Client: Which surface of the target, a DUF4439 domain-containing protein from Lawsonella, does this minibinder cover?

Target: MVAGCTQGRQNTVDPLYQLLASAQSDVAAASSLRSSSAHVNDVITVRKAHIAALQAEISRQEKLWEKPATPSSSAPHTVGSLKKLRRHLTDASQEALTVVASSAGYRAGLAGSIAASCNALAKVVLS

Starting binder: MKEETKEVSKEIKELLKEAEDKKELVKALYKLRKPLIKAFEAAGEDEKERKEAFKSVWKNTKLTIEVVKKN

Consultant: A largely helical face rich in alanine and glycine. Binder helix 1 runs past target L97 to the S103–G105 loop, helix 2 covers target G105 to V124, and helix 3 reaches from target Y106 to D42. The structures and the changes in binding are all predictions, not measurements. Each variant is compared with the parent sequence, meaning the best design so far.

Client: What do V57→I and T61→A do in helix 3?

Consultant: The variant ranks worse. Isoleucine meets target Y106, G109 and L110 just as valine does, but alanine lacks the hydroxyl that hydrogen-bonds to target S113. That loss is a plausible cause, though neither swap is tested alone.

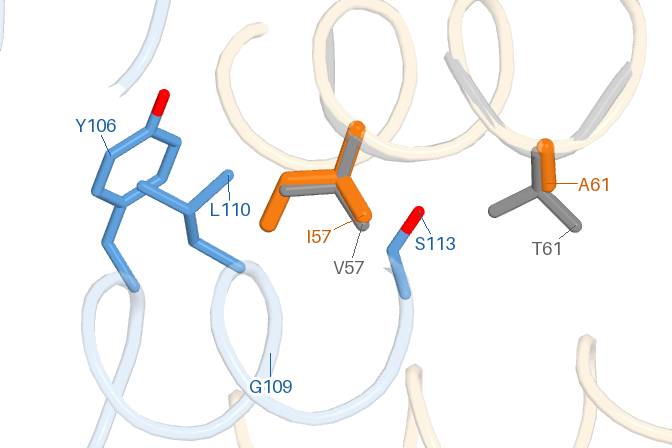
V57→I and T61→A by target Y106, G109, L110 and S113, with old side chains gray, new ones orange and target residues blue. These views use one predicted model apiece and draw its polar contacts as dashes; a bond that most other predictions lack is treated as absent in the text.

Client: What about K2→N in helix 1 with A53→D in helix 3?

Consultant: The pair comes out ahead in the prediction and enters the parent sequence. Asparagine only grazes target S102, where lysine rests against it, and aspartate keeps alanine's contact with target Y106. These contacts don't explain the gain.

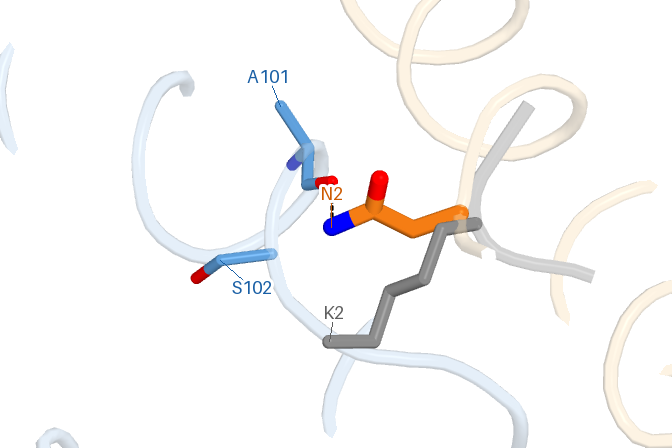
K2→N beside target A101 and S102.

Client: And K6→W with D53→Y?

Consultant: That is predicted to be deleterious. Tryptophan retains little of lysine's contact with target A101, tyrosine stays on target Y106, and binder T5 loses its hydrogen bond to target V100. The extra aromatic bulk seems to find no pocket.

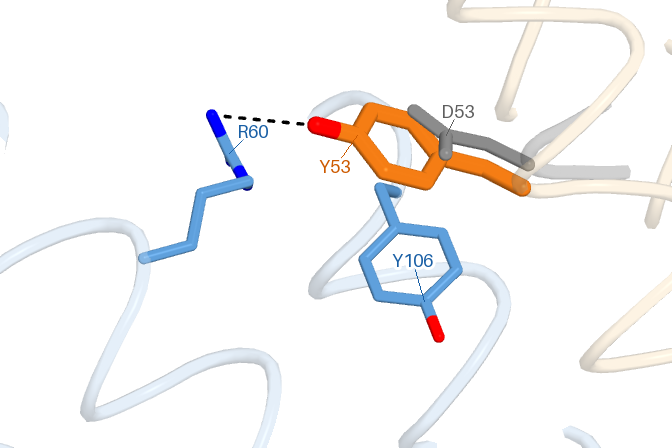
D53→Y near target R60 and Y106.

Client: How does L32→N in helix 2 fare with D53→M?

Consultant: It ranks far worse. Leucine covers target A116, which polar asparagine hardly reaches, while methionine keeps the contact with target Y106. Weaker nonpolar packing may be responsible, or the loss of aspartate's charge.

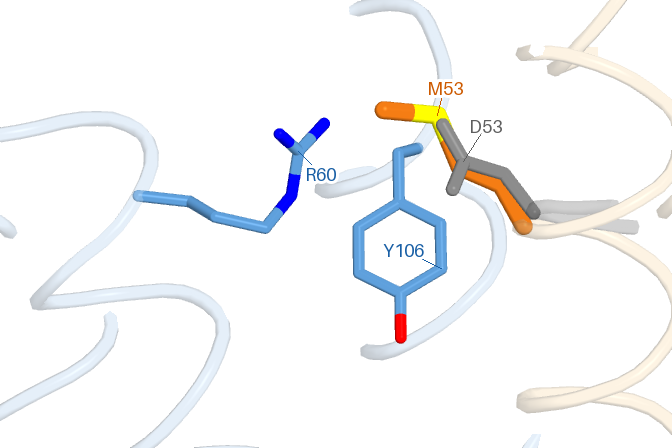
D53→M near target R60 and Y106.

Client: Suppose T5→S, F40→K, R50→I and D53→F come together?

Consultant: They come out far behind in the prediction. Serine keeps threonine's hydrogen bond to the backbone of target S103 but drops those to V100 and A101. Lysine loses target Y106 and puts a charge by G105. Isoleucine removes a likely repulsion from target R60, and phenylalanine adds contact with target G109, but these evidently don't compensate.

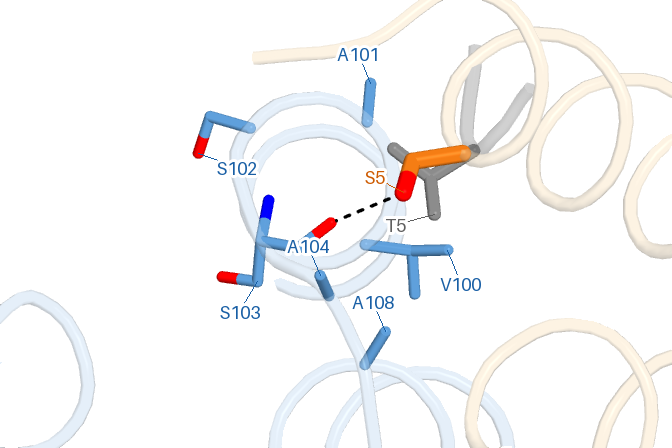
T5→S beside target V100 to A104 and A108.

Client: What happens with S9→V and V67→I?

Consultant: The variant ranks worse. Valine cannot make serine's hydrogen bond to the backbone of target L97, and binder T5 loses its backbone partners too, suggesting helix 1 sits less well. In helix 3, isoleucine stays on target D42 and trades V46 for T45.

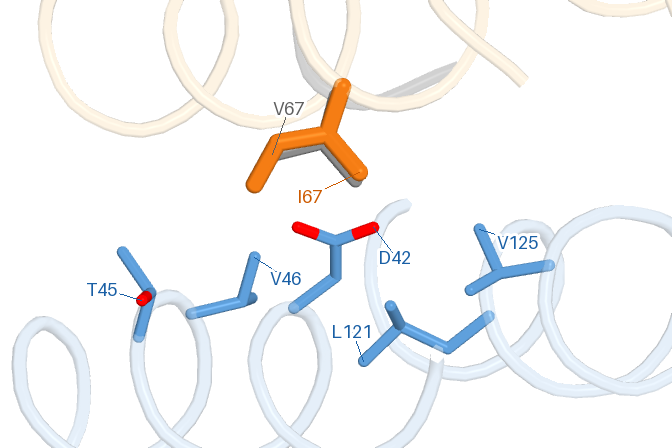
V67→I among target D42, T45, V46, L121 and V125.

Client: And F40→I with N60→L?

Consultant: These are predicted to be beneficial, and both join the parent sequence. Isoleucine keeps target G105 while giving up Y106. Leucine settles on target A49, which asparagine only brushes. A nonpolar side chain probably suits that alanine better, though the credit cannot be divided.

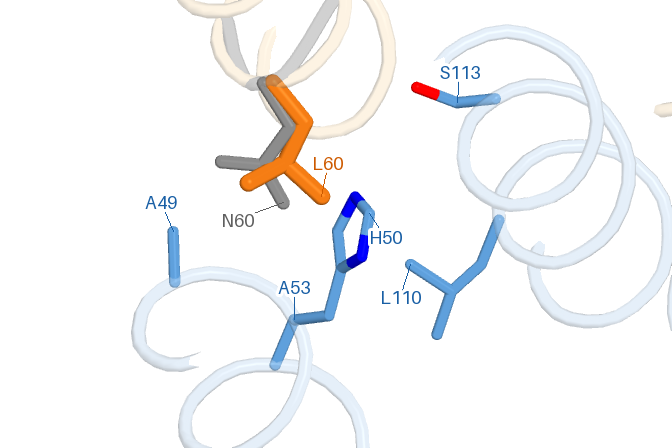
N60→L among target A49, H50, A53, L110 and S113.

Client: What of K6→R with A39→V?

Consultant: The pair is predicted to be neutral, so the parent sequence stands. Arginine skims target A101. Valine keeps target A108 but loses alanine's backbone hydrogen bond to G105, while binder I40 gains target G109, perhaps offsetting it.

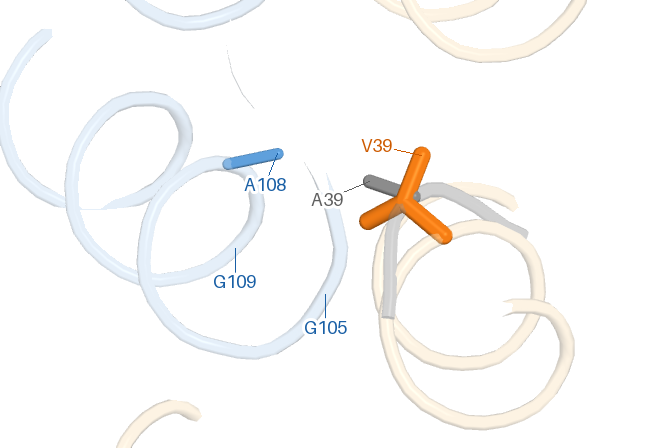
A39→V beside target G105, A108 and G109.

Client: How about T5→Q with A39→H?

Consultant: That ranks far worse. Glutamine loses threonine's hydrogen bonds to target V100, A101 and S103. Histidine still meets target A108, but without the bond to G105. Larger side chains may hold the binder away from this loop.

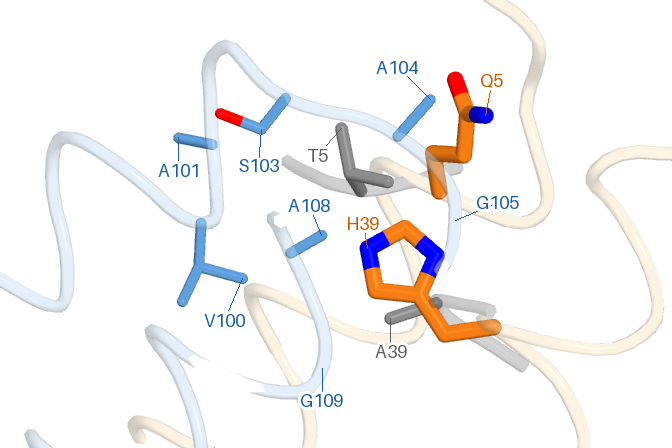
T5→Q and A39→H around target V100, A101, S103 to G105, A108 and G109.

Client: What do S9→V, L60→E, L63→K and T64→W give?

Consultant: They come out far behind in the prediction, with no reliable placement of the binder. The swaps remove the hydroxyls that bond to target L97 and S117, and put charges where leucines cover target A49, T45 and V46. Any of these could contribute.

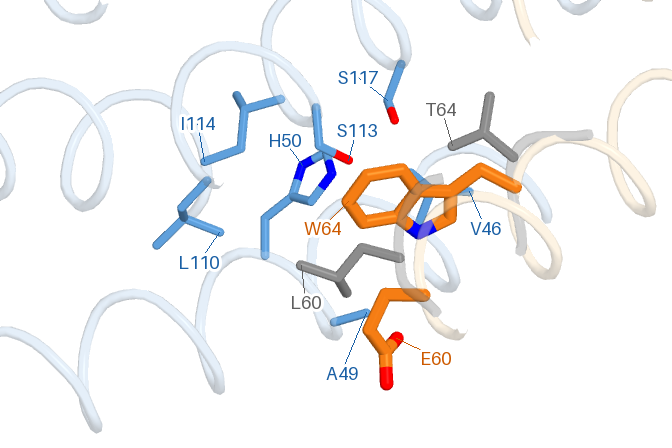
T64→W and L60→E, laid onto the parent's pose, near target V46, A49, H50, L110, S113 and S117.

Client: And I12→M, L16→K, L36→E and I40→F?

Consultant: This set is predicted to be strongly deleterious, and its docking is too uncertain to read contacts from. In the parent sequence these positions cover target L97, A116, N119, G105, G109 and G112. Burying lysine and glutamate on that uncharged surface is probably costly.

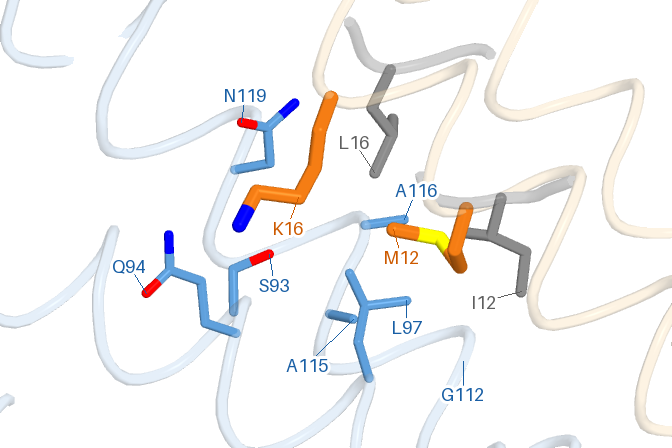
L16→K and I12→M near target S93, L97, G112, A115, A116 and N119.

Client: What about S9→D, L36→A, I40→M and V68→L?

Consultant: The variant ranks far worse. The binder shifts, and positions 9, 36 and 40 lose their hold on target L97, G109 and G105, respectively. Leucine 68 sits more closely on target A120 and V124, apparently too little to replace those anchors.

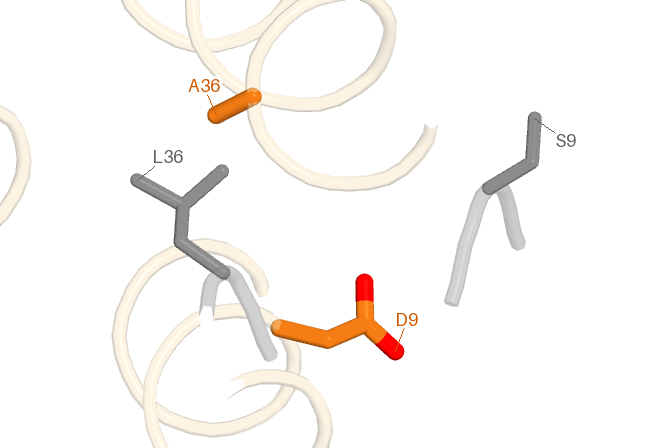
L36→A and S9→D, with the old binder laid onto the new pose and no target residue close enough to draw.

Client: How do E7→K, L25→V, S56→E and V67→I fare?

Consultant: They come out ahead in the prediction, and all enter the parent sequence. Positions 7 and 56 make little or no target contact, valine keeps target A120 and V124, and isoleucine again meets target D42 and T45. Binder E20 gains a salt bridge to target K123, and binder K22 reaches target V124, which may explain the gain. Since V67→I also appears in a losing variant, its own effect is unclear.

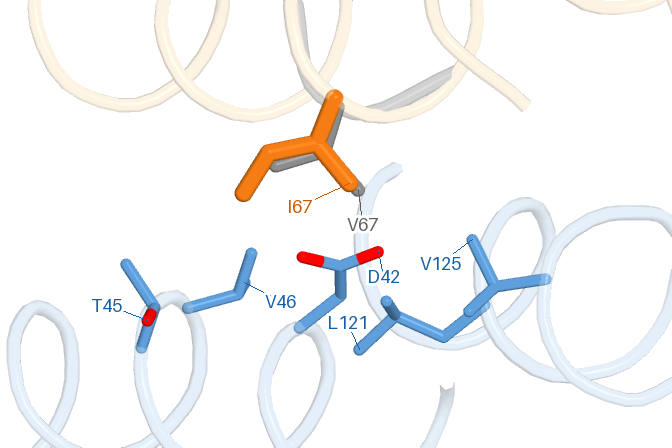
V67→I among target D42, T45, V46, L121 and V125.

Client: And A43→Y with V57→H?

Consultant: That comes out far behind in the prediction. Tyrosine extends from target A104 to G105, which binder I40 loses, and histidine adds hydrogen bonds to the backbone of target Y106 and L110. Despite those additions, the rings may crowd a close fit.

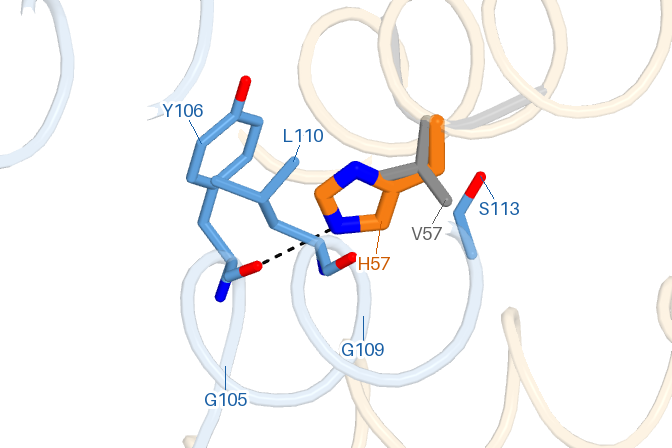
V57→H beside target G105, Y106, G109, L110 and S113.

Client: What does L60→F do with N71→M?

Consultant: It ranks about level and is not kept. Phenylalanine spreads from target A49 to A53 and L110. At the binder's end, methionine gives up hydrogen bonds to target H39 and D42 for nonpolar contact, and binder K70 loses its salt bridge to D42. Gains and losses may cancel.

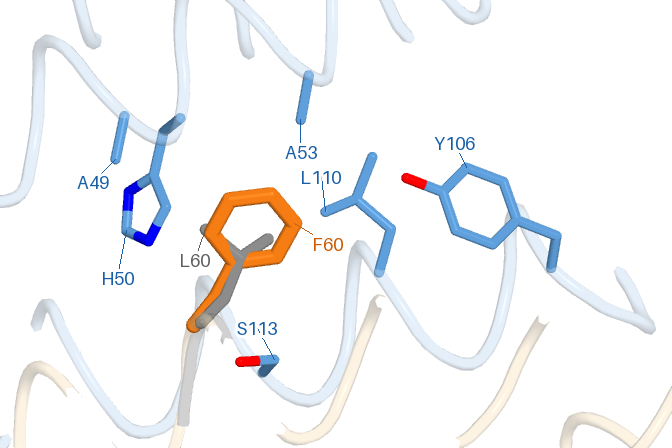
L60→F among target A49, H50, A53, Y106, L110 and S113.

Client: And K6→R with E56→K?

Consultant: The pair is predicted to be neutral, leaving the parent sequence unchanged. Arginine takes over the contact with target A101, and lysine 56 leans on target Y106. Tolerating a charge reversal suggests position 56 is fairly exposed.

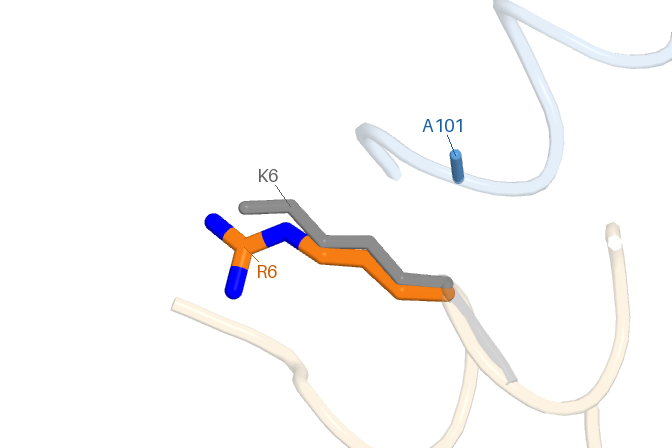
K6→R beside target A101.

Client: What about L36→I with I67→K?

Consultant: They rank much the same as the parent sequence, which stays. Isoleucine 36 loosens leucine's contact with target G109 and G112, while lysine adds target V46 and a salt bridge to D42. One may offset the other.

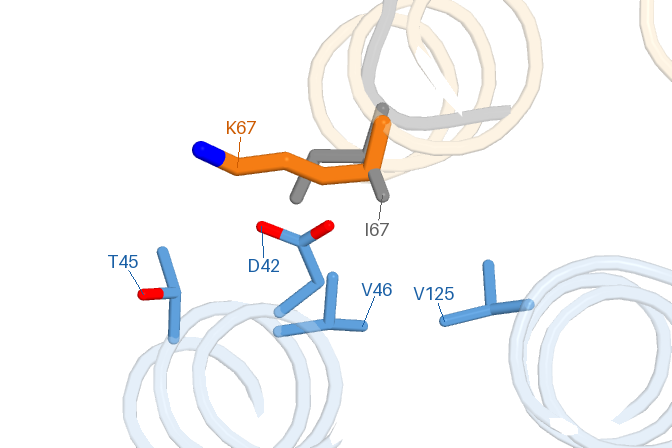
I67→K among target D42, T45, V46 and V125.

Client: How do E56→Y and V57→Q turn out?

Consultant: They are predicted to be strongly deleterious. Tyrosine reaches target A53, and glutamine keeps valine's contacts while adding target L110 and a hydrogen bond to the Y106 backbone. The added contacts don't explain the drop, though every variant that enlarges V57 ranks worse, hinting at limited room.

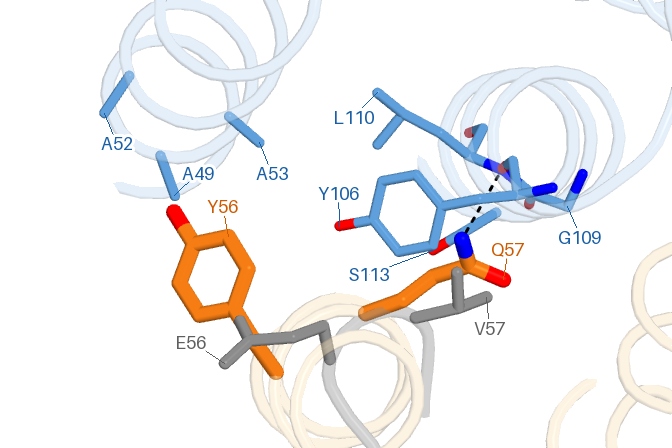
V57→Q and E56→Y near target A49, A52, A53, Y106, G109, L110 and S113.

Client: And N2→P with L63→F?

Consultant: The prediction is essentially unchanged, and neither is kept. Proline, like asparagine, only grazes target A101. Phenylalanine sits more firmly than leucine on target T45 and A49, but binder K70 loses its salt bridge to target D42.

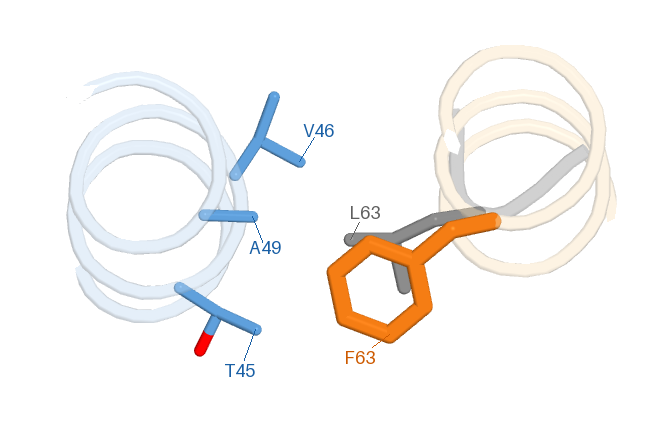
L63→F beside target T45, V46 and A49.

Client: Which design is best overall?

Consultant: The one carrying K2→N, E7→K, L25→V, F40→I, A53→D, S56→E, N60→L and V67→I. It ranks far better than the start, with a confidently predicted interface.

Final binder: MNEETKKVSKEIKELLKEAEDKKEVVKALYKLRKPLIKAIEAAGEDEKERKEDFKEVWKLTKLTIEIVKKN

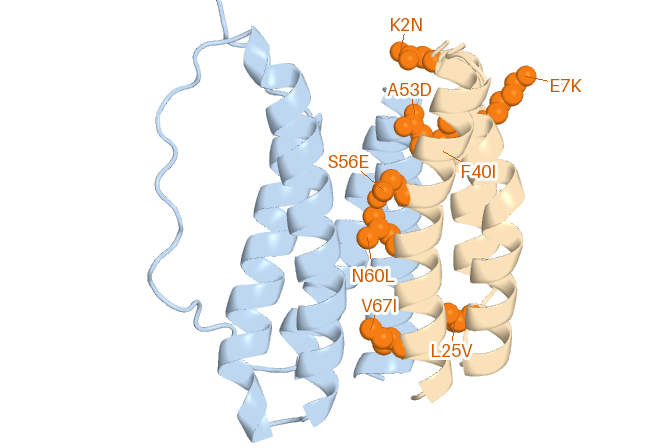
The final complex, target pale blue and binder pale orange, with side chains that differ from the start as orange spheres.

Client: So what does this target want from a binder?

Consultant: The predictions favor small hydroxyl side chains at binder T5 and S9, bonding to the target backbone between L97 and S103, and at T61 and T64, bonding to target S113 and S117. They favor aliphatic residues at binder 16, 32, 36 and 40 over the target's glycine and alanine stretch, valine at 57, and leucine or phenylalanine at 60 against target A49. Charges fit at the margins, with binder E20 by target K123, K70 by target D42, and D53 by target Y106.

They disfavor charged or polar replacements for the packing leucines, loss of those hydroxyls, and bulky residues near target A104 to G109, even where these add contacts. Because the swaps always come in groups, each single-position preference remains an inference.